# A nanobody against a type VI secretion protein from Bacillota

The starting design was a 119-residue nanobody that laid all three CDR loops against a helical face and neighbouring loop of its target, a Bacillota type VI secretion protein. The structures and binding effects described here were predicted, not measured.

Target sequence: MQNVIDQMEVQEFKKRNWKILGIINILSPSYHKLDSIYDVLKNDDRGTYKDYIYSVNFLVQEKYINIRNSASHKYEDLADCDDYSELEANLSSKGTRLLKGNIIDDMVTG

Starting design: QVQLAETGGGLVQPGGARTLSCAASESIKRMLTMGWYRQAPGKPRELVAEILKGGYKEYGDSLKGRFTISRDNAANTVNLQMNNLAPEDTALYYCNAQTLVGRGLIDYWGQGTQVTVSS

A model of the two together, with the target as the first chain:
């Protein structure tokens, strides 16, 4: 039972990562608020806001998306940021190559 | 590294109220989440309430409305207001914090504080 539940959670994580990239891709090249991206995601994903932030952090750390403060336009690490309502993201060139199939990542599957 | 200290537990009459408080050794602004879990004898630990950066709140099933989580940045505490307590709420209540480290999360747990609702 635990092994099946763990596999389901990993599959949902992989799908969520792909969905987030897809949403950002439609909105690119413009930066968009993390909260706006989440509003779209939650129509098609059952994960919590925590699950969303975990996925966003993964995509930032893997350099698939760029993140910045919406006022200063400077990078802020999610671990150091006090207020996520100030953050916005767009798709990186690496993220674009992943969506086009030029990069393979088994933690990001559509 | 992060130490969490719970206060506010004890014996309570059915229908009563109680506030639990969790003090953190580091700024609660750094935490992705802070919240409360509980474990009754013979049961798995379950989410009671959690609050995330940005103010998002999640509650365990059927606890919304009776329980309220809030953050006090000035006191550096996370508080759980529990109303209309029933014997089913008897449990050891744990404070939890989660931080982002690299691509992952690290959990920190308090020692727990007992809430006992007696007839």
């Amino acid at each position: 039972m635990q092994n099946v539940i763990d596999q389901m959670e990993v599959q949902e994580f992989k799908k969520r990562n792909w969905k987030i990239l897809g949403i950002i891709n439609i909105l690119s090249p413009s930066y968009h608020k993390l909260d706006s991206i989440y509003d779209v995601l939650k129509n098609d994903d059952r994960g919590t806001y925590k699950d969303y932030i975990y996925s966003v952090n993964f995509l930032v750390q893997e350099k698939y998306i760029n993140i910045r403060n919406s006022a200063s336009h400077k990078y802020e690490d999610l671990a150091d940021c006090d207020d996520y309502s100030e953050l916005e993201a767009n798709l990186s060139s690496k993220g674009t190559r992943l969506l086009k199939g030029n990069i393979i990542d088994d933690m990001v599957t559509g | 590294q992060v130490q969490l200290a719970e206060t506010g537990g004890g014996l309570v009459q059915p229908g009563g109220a109680r506030t639990l408080s969790c003090a953190a050794s580091e700024s609660i602004k750094r935490m992705l989440t802070m919240g409360w879990y509980r474990q009754a004898p013979g049961k798995p630990r379950e989410l009671v309430a959690e609050i995330l950066k940005g103010g998002y709140k999640e509650y365990g099933d059927s606890l919304k409305g009776r329980f309220t989580i809030s953050r006090d940045n000035a006191a550096n505490t996370v508080n759980l207001q529990m109303n209309n307590l029933a014997p089913e709420d008897t449990a050891l209540y744990y404070c939890n914090a989660q931080t982002l480290v690299g691509r992952g999360l690290i959990d920190y747990w308090g020692q727990g504080t007992q809430v006992t609702v007696s007839s």

Numbering runs sequentially along each chain rather than following an antibody scheme. The nanobody's E50, T33, L52 and Q98 surrounded target K50, while its K53 reached the backbone of target C81. CDR3 lay along the helix carrying target Y54, N57, F58 and Q61. Each trial changed the template, meaning the best design so far, and was compared with it.

## The edges and the centre

Trial 1 was Y56R+R103A. Y56 had rested on target Y49, and R103 had lain against target F58 and Q61 with a salt bridge to E62. Predicted affinity rose, and this became the template. R56 kept the Y49 contact and paired with target D35, A103 still touched F58 and Q61, and binder K53 gained a hydrogen bond to target A79's backbone. The E62 bridge appeared dispensable, though neither change was tested alone.

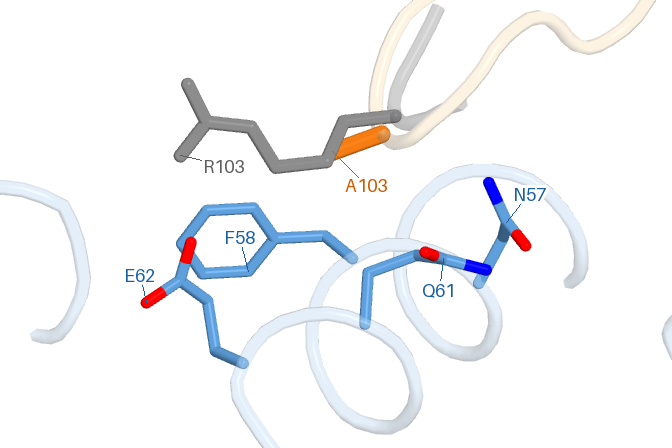
R103A beside target N57, F58, Q61 and E62, with the old side chain gray, the new one orange and target residues blue. In every panel, a dashed line is a polar contact in that particular model; a bond that most other predictions lack is treated as absent in the text.

Trial 2, L52M+K53I+A103G, replaced the leucine against target K50, the lysine hydrogen-bonded to the backbone of target L78, A79 and C81, and the alanine on target F58 and Q61. It underperformed badly in silico, with no reliable placement on the target. Isoleucine cannot donate side-chain hydrogen bonds to carbonyls, making K53I a likely contributor.

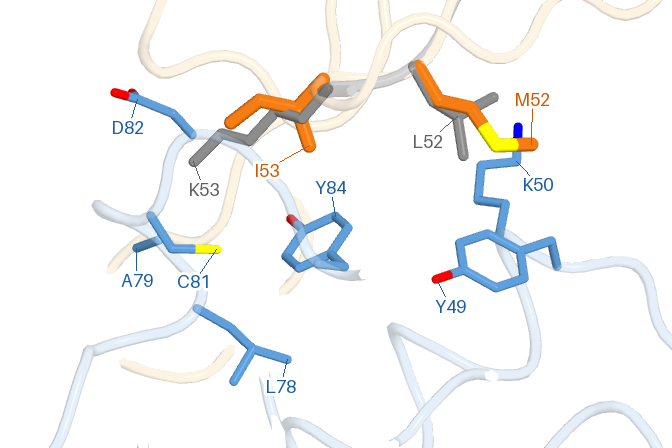
K53I and L52M overlaid on the template's pose, near target K50, L78, A79 and C81.

In trial 3, R56G+A103N, the outgoing residues had touched target D35 and Y49, and F58 and Q61, respectively. Predicted affinity fell. N103 kept its packing and hydrogen-bonded to target E62, but G56 made no lasting contact. The new bond probably could not offset losing a whole side chain at 56.

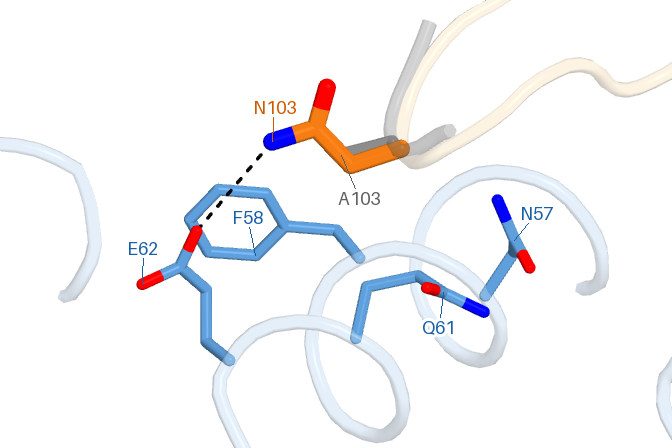
A103N beside target F58, Q61 and E62.

Trial 4 tried L32E+L100V, where L32 had touched target Y84 and L100 had lain against target N57, L78 and A79. Predicted affinity was far lower, and the complex could not be modelled with confidence. A carboxylate in largely nonpolar surroundings and a valine with less reach were both plausible causes.

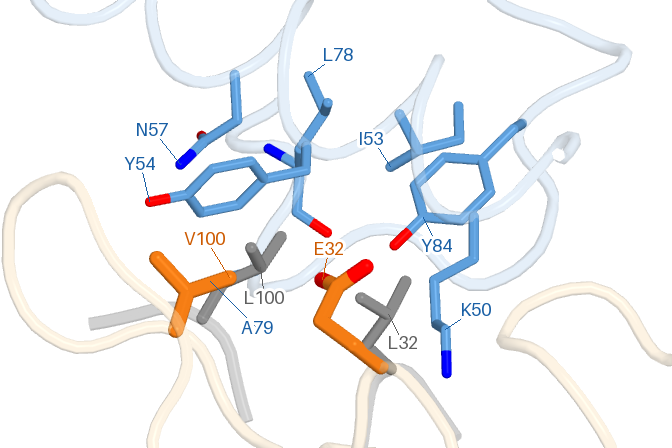
L100V and L32E overlaid on the template's pose, near target I53, N57, L78 and Y84.

## CDR3 along the helix

Trial 5, K29S+L100F, replaced a lysine grazing target D82 and the same leucine at 100. Predicted affinity was essentially unchanged, so the template stayed. S29 brushed target C81, while F100 kept the leucine's partners and added target I53 and Y54. There seemed to be room for a ring, but broader contact brought no net gain.

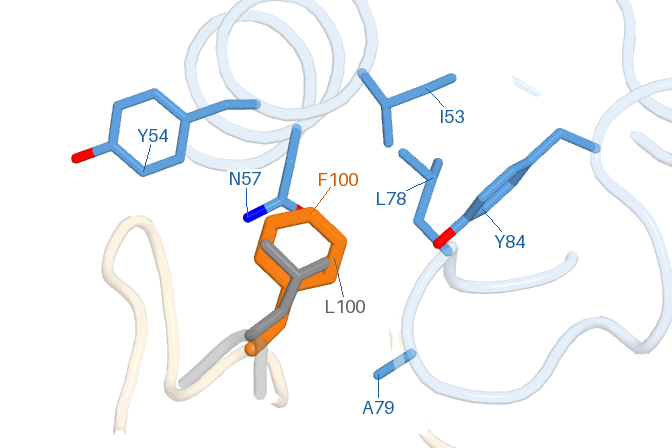
L100F among target I53, Y54, N57, L78 and A79.

Trial 6 was L100Y+G102T+G104I. Besides L100, it altered G102, whose backbone hydrogen-bonded to target N57, and G104, which skimmed target Y54. The variant underperformed in silico. The nanobody shifted: Y100 hydrogen-bonded to target D51 and packed on Y54, T102 brushed target V10, and I104 met target D6. Binder K53 lost its bonds to target A79 and C81. Branched residues in place of glycines may have distorted CDR3.

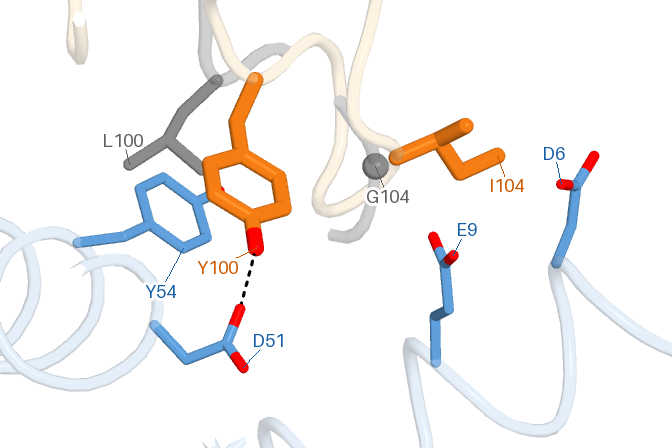
L100Y and G104I near target D6, D51 and Y54, with the old binder overlaid on the new pose.

## CDR2 and the target loop

Trial 7, K53P+R56A+G104F, changed the lysine bound to the target's L78–C81 loop, the arginine on target D35 and Y49, and the glycine near target Y54. Predicted affinity fell sharply, and no dependable pose emerged. Both CDR2 changes removed polar contacts, and proline could also have strained the loop, so the cause remained ambiguous.

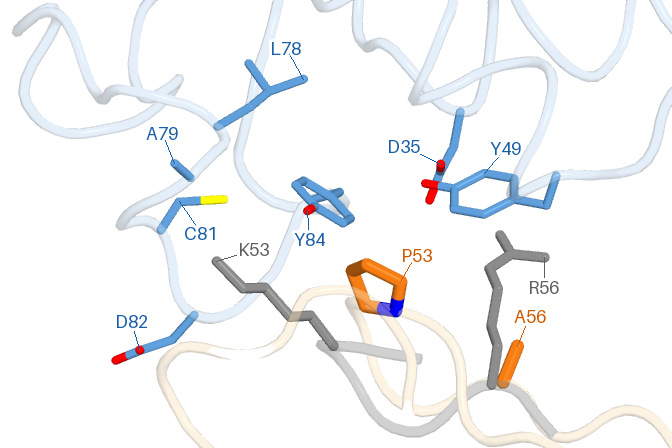
K53P and R56A overlaid on the template's pose, near target D35, Y49, A79 and C81.

Trial 8 paired K53A+G54T, replacing that lysine and the glycine that lightly touched target D82 and D83. Predicted affinity was much lower, and the placement was again uncertain. Alanine could not supply the lysine's hydrogen bonds, and threonine may have suited the CDR2 turn poorly.

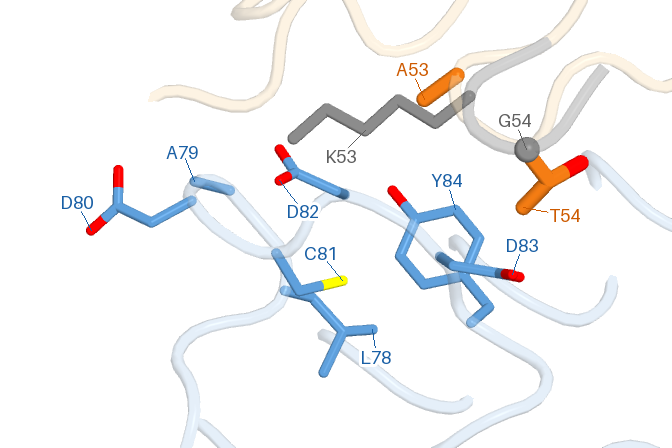
K53A and G54T overlaid on the template's pose, beside target L78 through Y84.

## CDR1 and its surroundings

In trial 9, T33S+M34I+T99Q, only T33 had a steady target contact, against K50. The variant outperformed the template in silico and replaced it. S33 only grazed that lysine, and I34 and Q99 stayed off the target. Binder Q98 now packed on target K50 and binder K53 on target C81 and D82, while L100 left target A79. The new residues' contacts did not explain the gain, which may have come from loop shape.

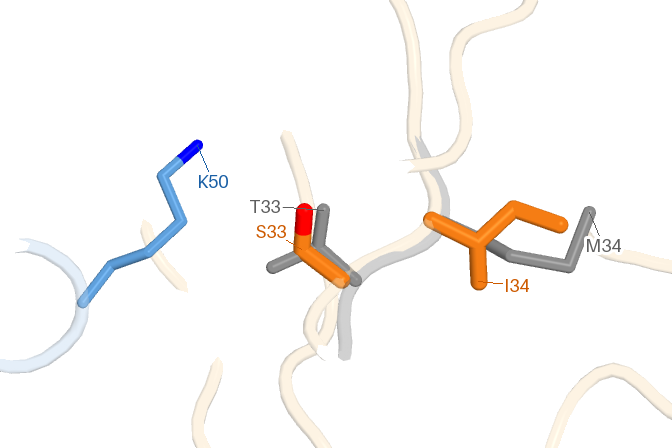
T33S and M34I, shown with target K50.

Trial 10 was L32F+D107Q. L32 now sat against target K50, I53 and Y84, whereas D107 made no stable contact. Predicted affinity rose, and both changes were carried forward. F32 packed on target K50, I53 and Y54, and binder R30 gained a hydrogen bond to target D80's backbone. The ring plausibly covered the helix better, although Q107, still off the target, also removed a negative charge facing a partly acidic protein.

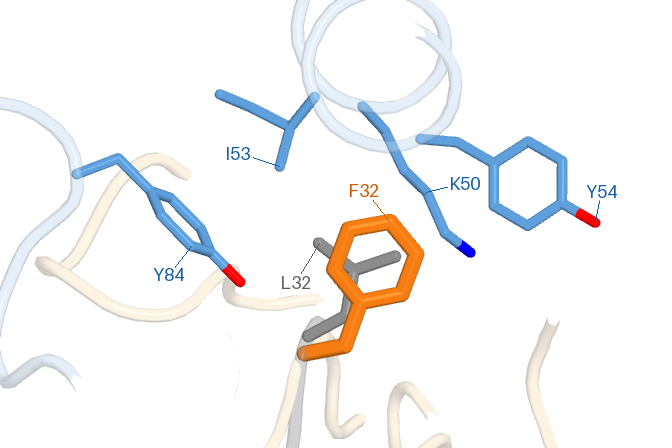
L32F among target K50, I53, Y54 and Y84.

Trial 11, R30Y+R56S+L100Y, replaced R30, which held target D80's backbone and paired with D82; R56, on target D35 and Y49; and L100, on target N57 and L78. Predicted affinity dropped steeply. Y30 packed on target D80 and C81, S56 scarcely reached Y49, and Y100 lay on target Y54 and N57. Binder K29 took over the D82 bridge, but losing both arginines near acidic residues probably cost more.

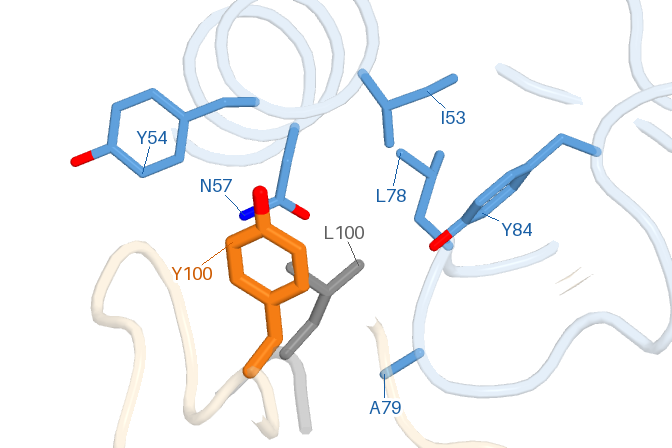
L100Y near target Y54, N57 and L78.

## Around target K50

Trial 12 made S33T+L52P+L100I. S33 had brushed target K50, L52 had packed on it, and L100 had touched target N57 and L78. It underperformed by a wide margin in silico. T33 regained packing on K50 and I100 added target A79, but P52 hardly reached K50. The hydrogen bonds from binder Q98 to K50 and from R30 to target D80 disappeared. Proline may have both uncovered the lysine and bent CDR2.

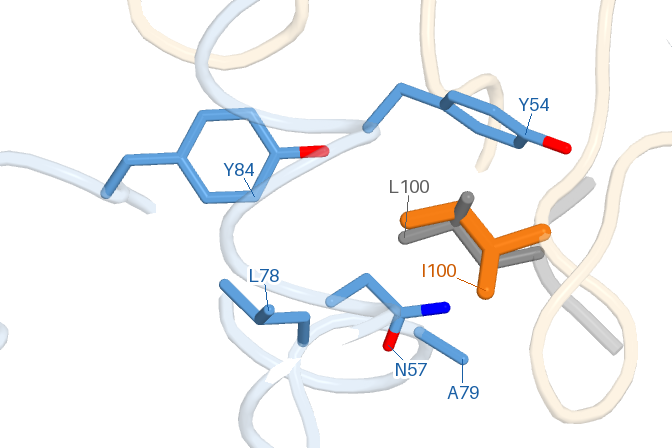
L100I near target N57, L78 and A79.

Trial 13, E50A+L52F+R56I, changed the glutamate paired with target K50, the leucine against that lysine, and the arginine on target D35 and Y49. Predicted affinity was far lower. F52 and I56 still packed on K50 and Y49, but A50 lost touch with the target and both salt bridges were gone. Leaving K50 without its countercharge was a likely penalty.

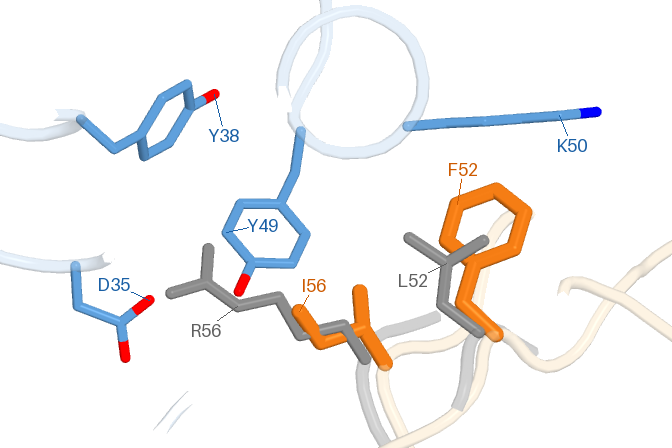
L52F and R56I with target D35, Y38, Y49 and K50.

Trial 14 was L52Y+G54A+G102L, at positions that had touched target K50, grazed D82 and D83, and hydrogen-bonded to N57, respectively. Predicted affinity fell heavily, and the model offered no trustworthy pose. Each change added bulk, so crowding or lost glycine flexibility could have been responsible.

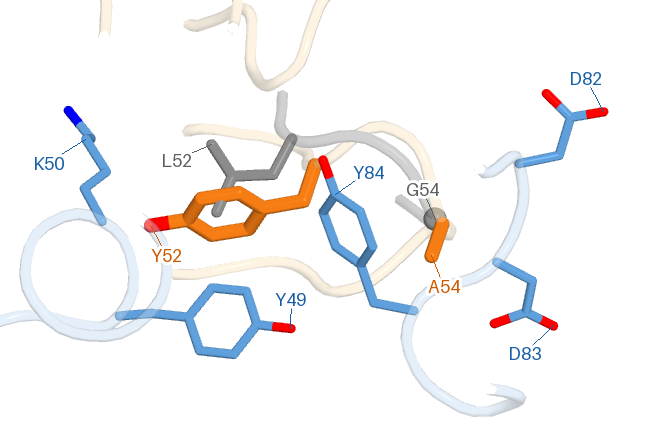
L52Y and G54A near target Y49, K50, D82 and D83.

## The rim and the loop contacts

Trial 15, E58Y+A103P, replaced residues resting on target T48 and on target F58 and Q61. It performed about level with the template in silico and was not adopted. Both new residues kept those contacts, suggesting tolerant positions. Binder R56 lost its bridge to target D35, so that bridge may not have been essential.

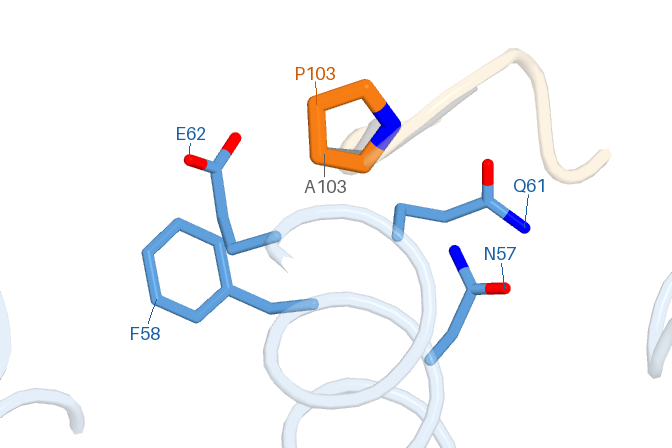
A103P beside target N57, F58 and Q61.

Trial 16 combined K53I+R56Y+G102R. K53 had gripped the target's L78–C81 backbone, R56 had met target D35 and Y49, and G102 had bonded to target N57. Predicted affinity was much lower. In a shifted pose, I53 packed only on target Y84, Y56 rested on Y49, and R102 paired with target E62. The new salt bridge apparently could not replace the hydrogen bonds that had positioned the nanobody.

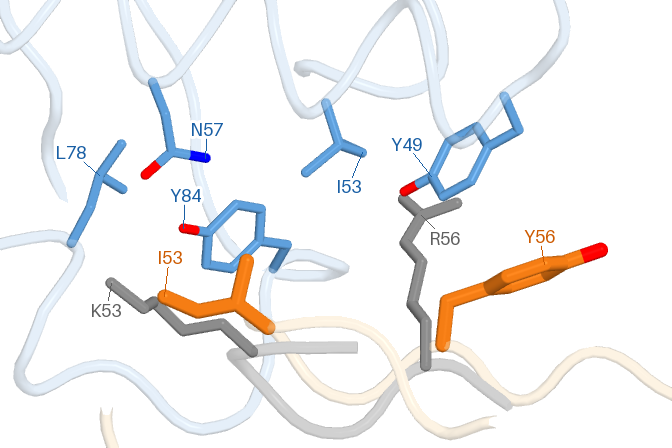
K53I and R56Y near target Y49, L78 and Y84, with the old binder overlaid on the new pose.

Trial 17, K53V+E58Q+Q98L, altered the same lysine, the glutamate on target T48 and the glutamine hydrogen-bonded to target K50. The variant underperformed severely in silico. V53 retained only target Y84, Q58 had no persistent partner, and L98 touched target V4. Polar contacts to both the target loop and K50 were lost, which probably explained the drop.

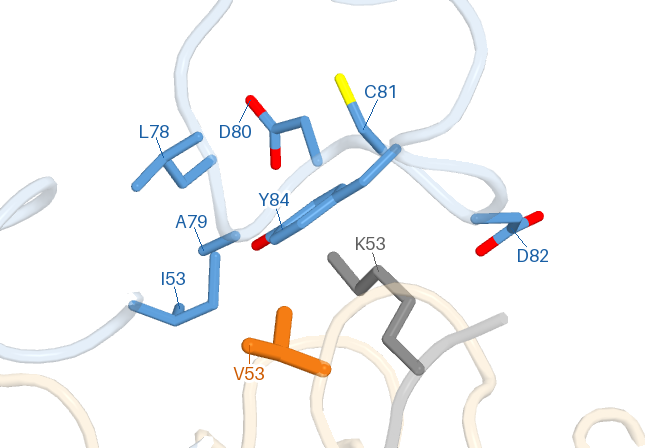
K53V beside target L78, A79, C81 and Y84.

Trial 18 was R30P+L100I, replacing the arginine on target D80 and D82 and the leucine on target N57 and L78. Predicted affinity fell. P30 merely brushed target A79, and I100 kept only N57. Binder S33 gained a hydrogen bond to target K50 and F32 reached target Y84, but these seemingly did not make up for the weaker hold on the loop.

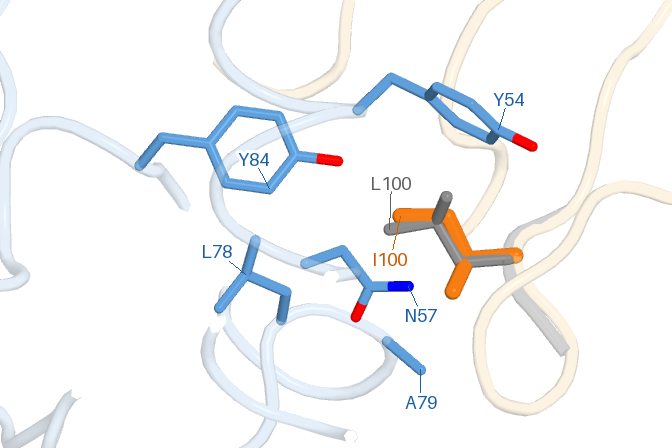
L100I near target Y54, N57 and L78.

## The whole interface

The best design came from trial 10 and carried L32F+T33S+M34I+Y56R+T99Q+R103A+D107Q. Its predicted affinity was far higher than the starting design's, and its interface was modelled with confidence.

Final design: QVQLAETGGGLVQPGGARTLSCAASESIKRMFSIGWYRQAPGKPRELVAEILKGGRKEYGDSLKGRFTISRDNAANTVNLQMNNLAPEDTALYYCNAQQLVGAGLIQYWGQGTQVTVSS

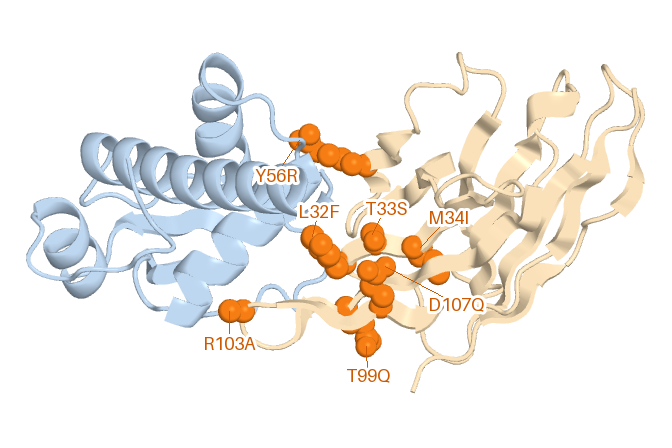
The final complex, with the target pale blue, the binder pale orange and side chains that differ from the start as orange spheres.

The predictions favored positive side chains at the target's L78–D82 loop: lysine at binder position 53 for the backbone carbonyls, and arginine at 30 for D80 and D82. Every variant lacking K53 fared far worse, though each carried other changes. Target K50 was best served by binder E50 as countercharge, Q98 as hydrogen-bond partner and L52 as cover. Along the helix, the models favored phenylalanine at binder 32, leucine at 100 (with phenylalanine tolerated), L105 against target Y54, and compact alanine or proline at 103. Arginine at binder 56 suited target Y49 and D35.

With changes always made in groups, the warnings are inferences. The predictions argued against nonpolar residues at binder 53, an acid at 32, proline at 30 or 52, short side chains at 56, and replacing the glycines at 54, 102 and 104. Reaching for target E62 brought no predicted benefit when the other contacts suffered.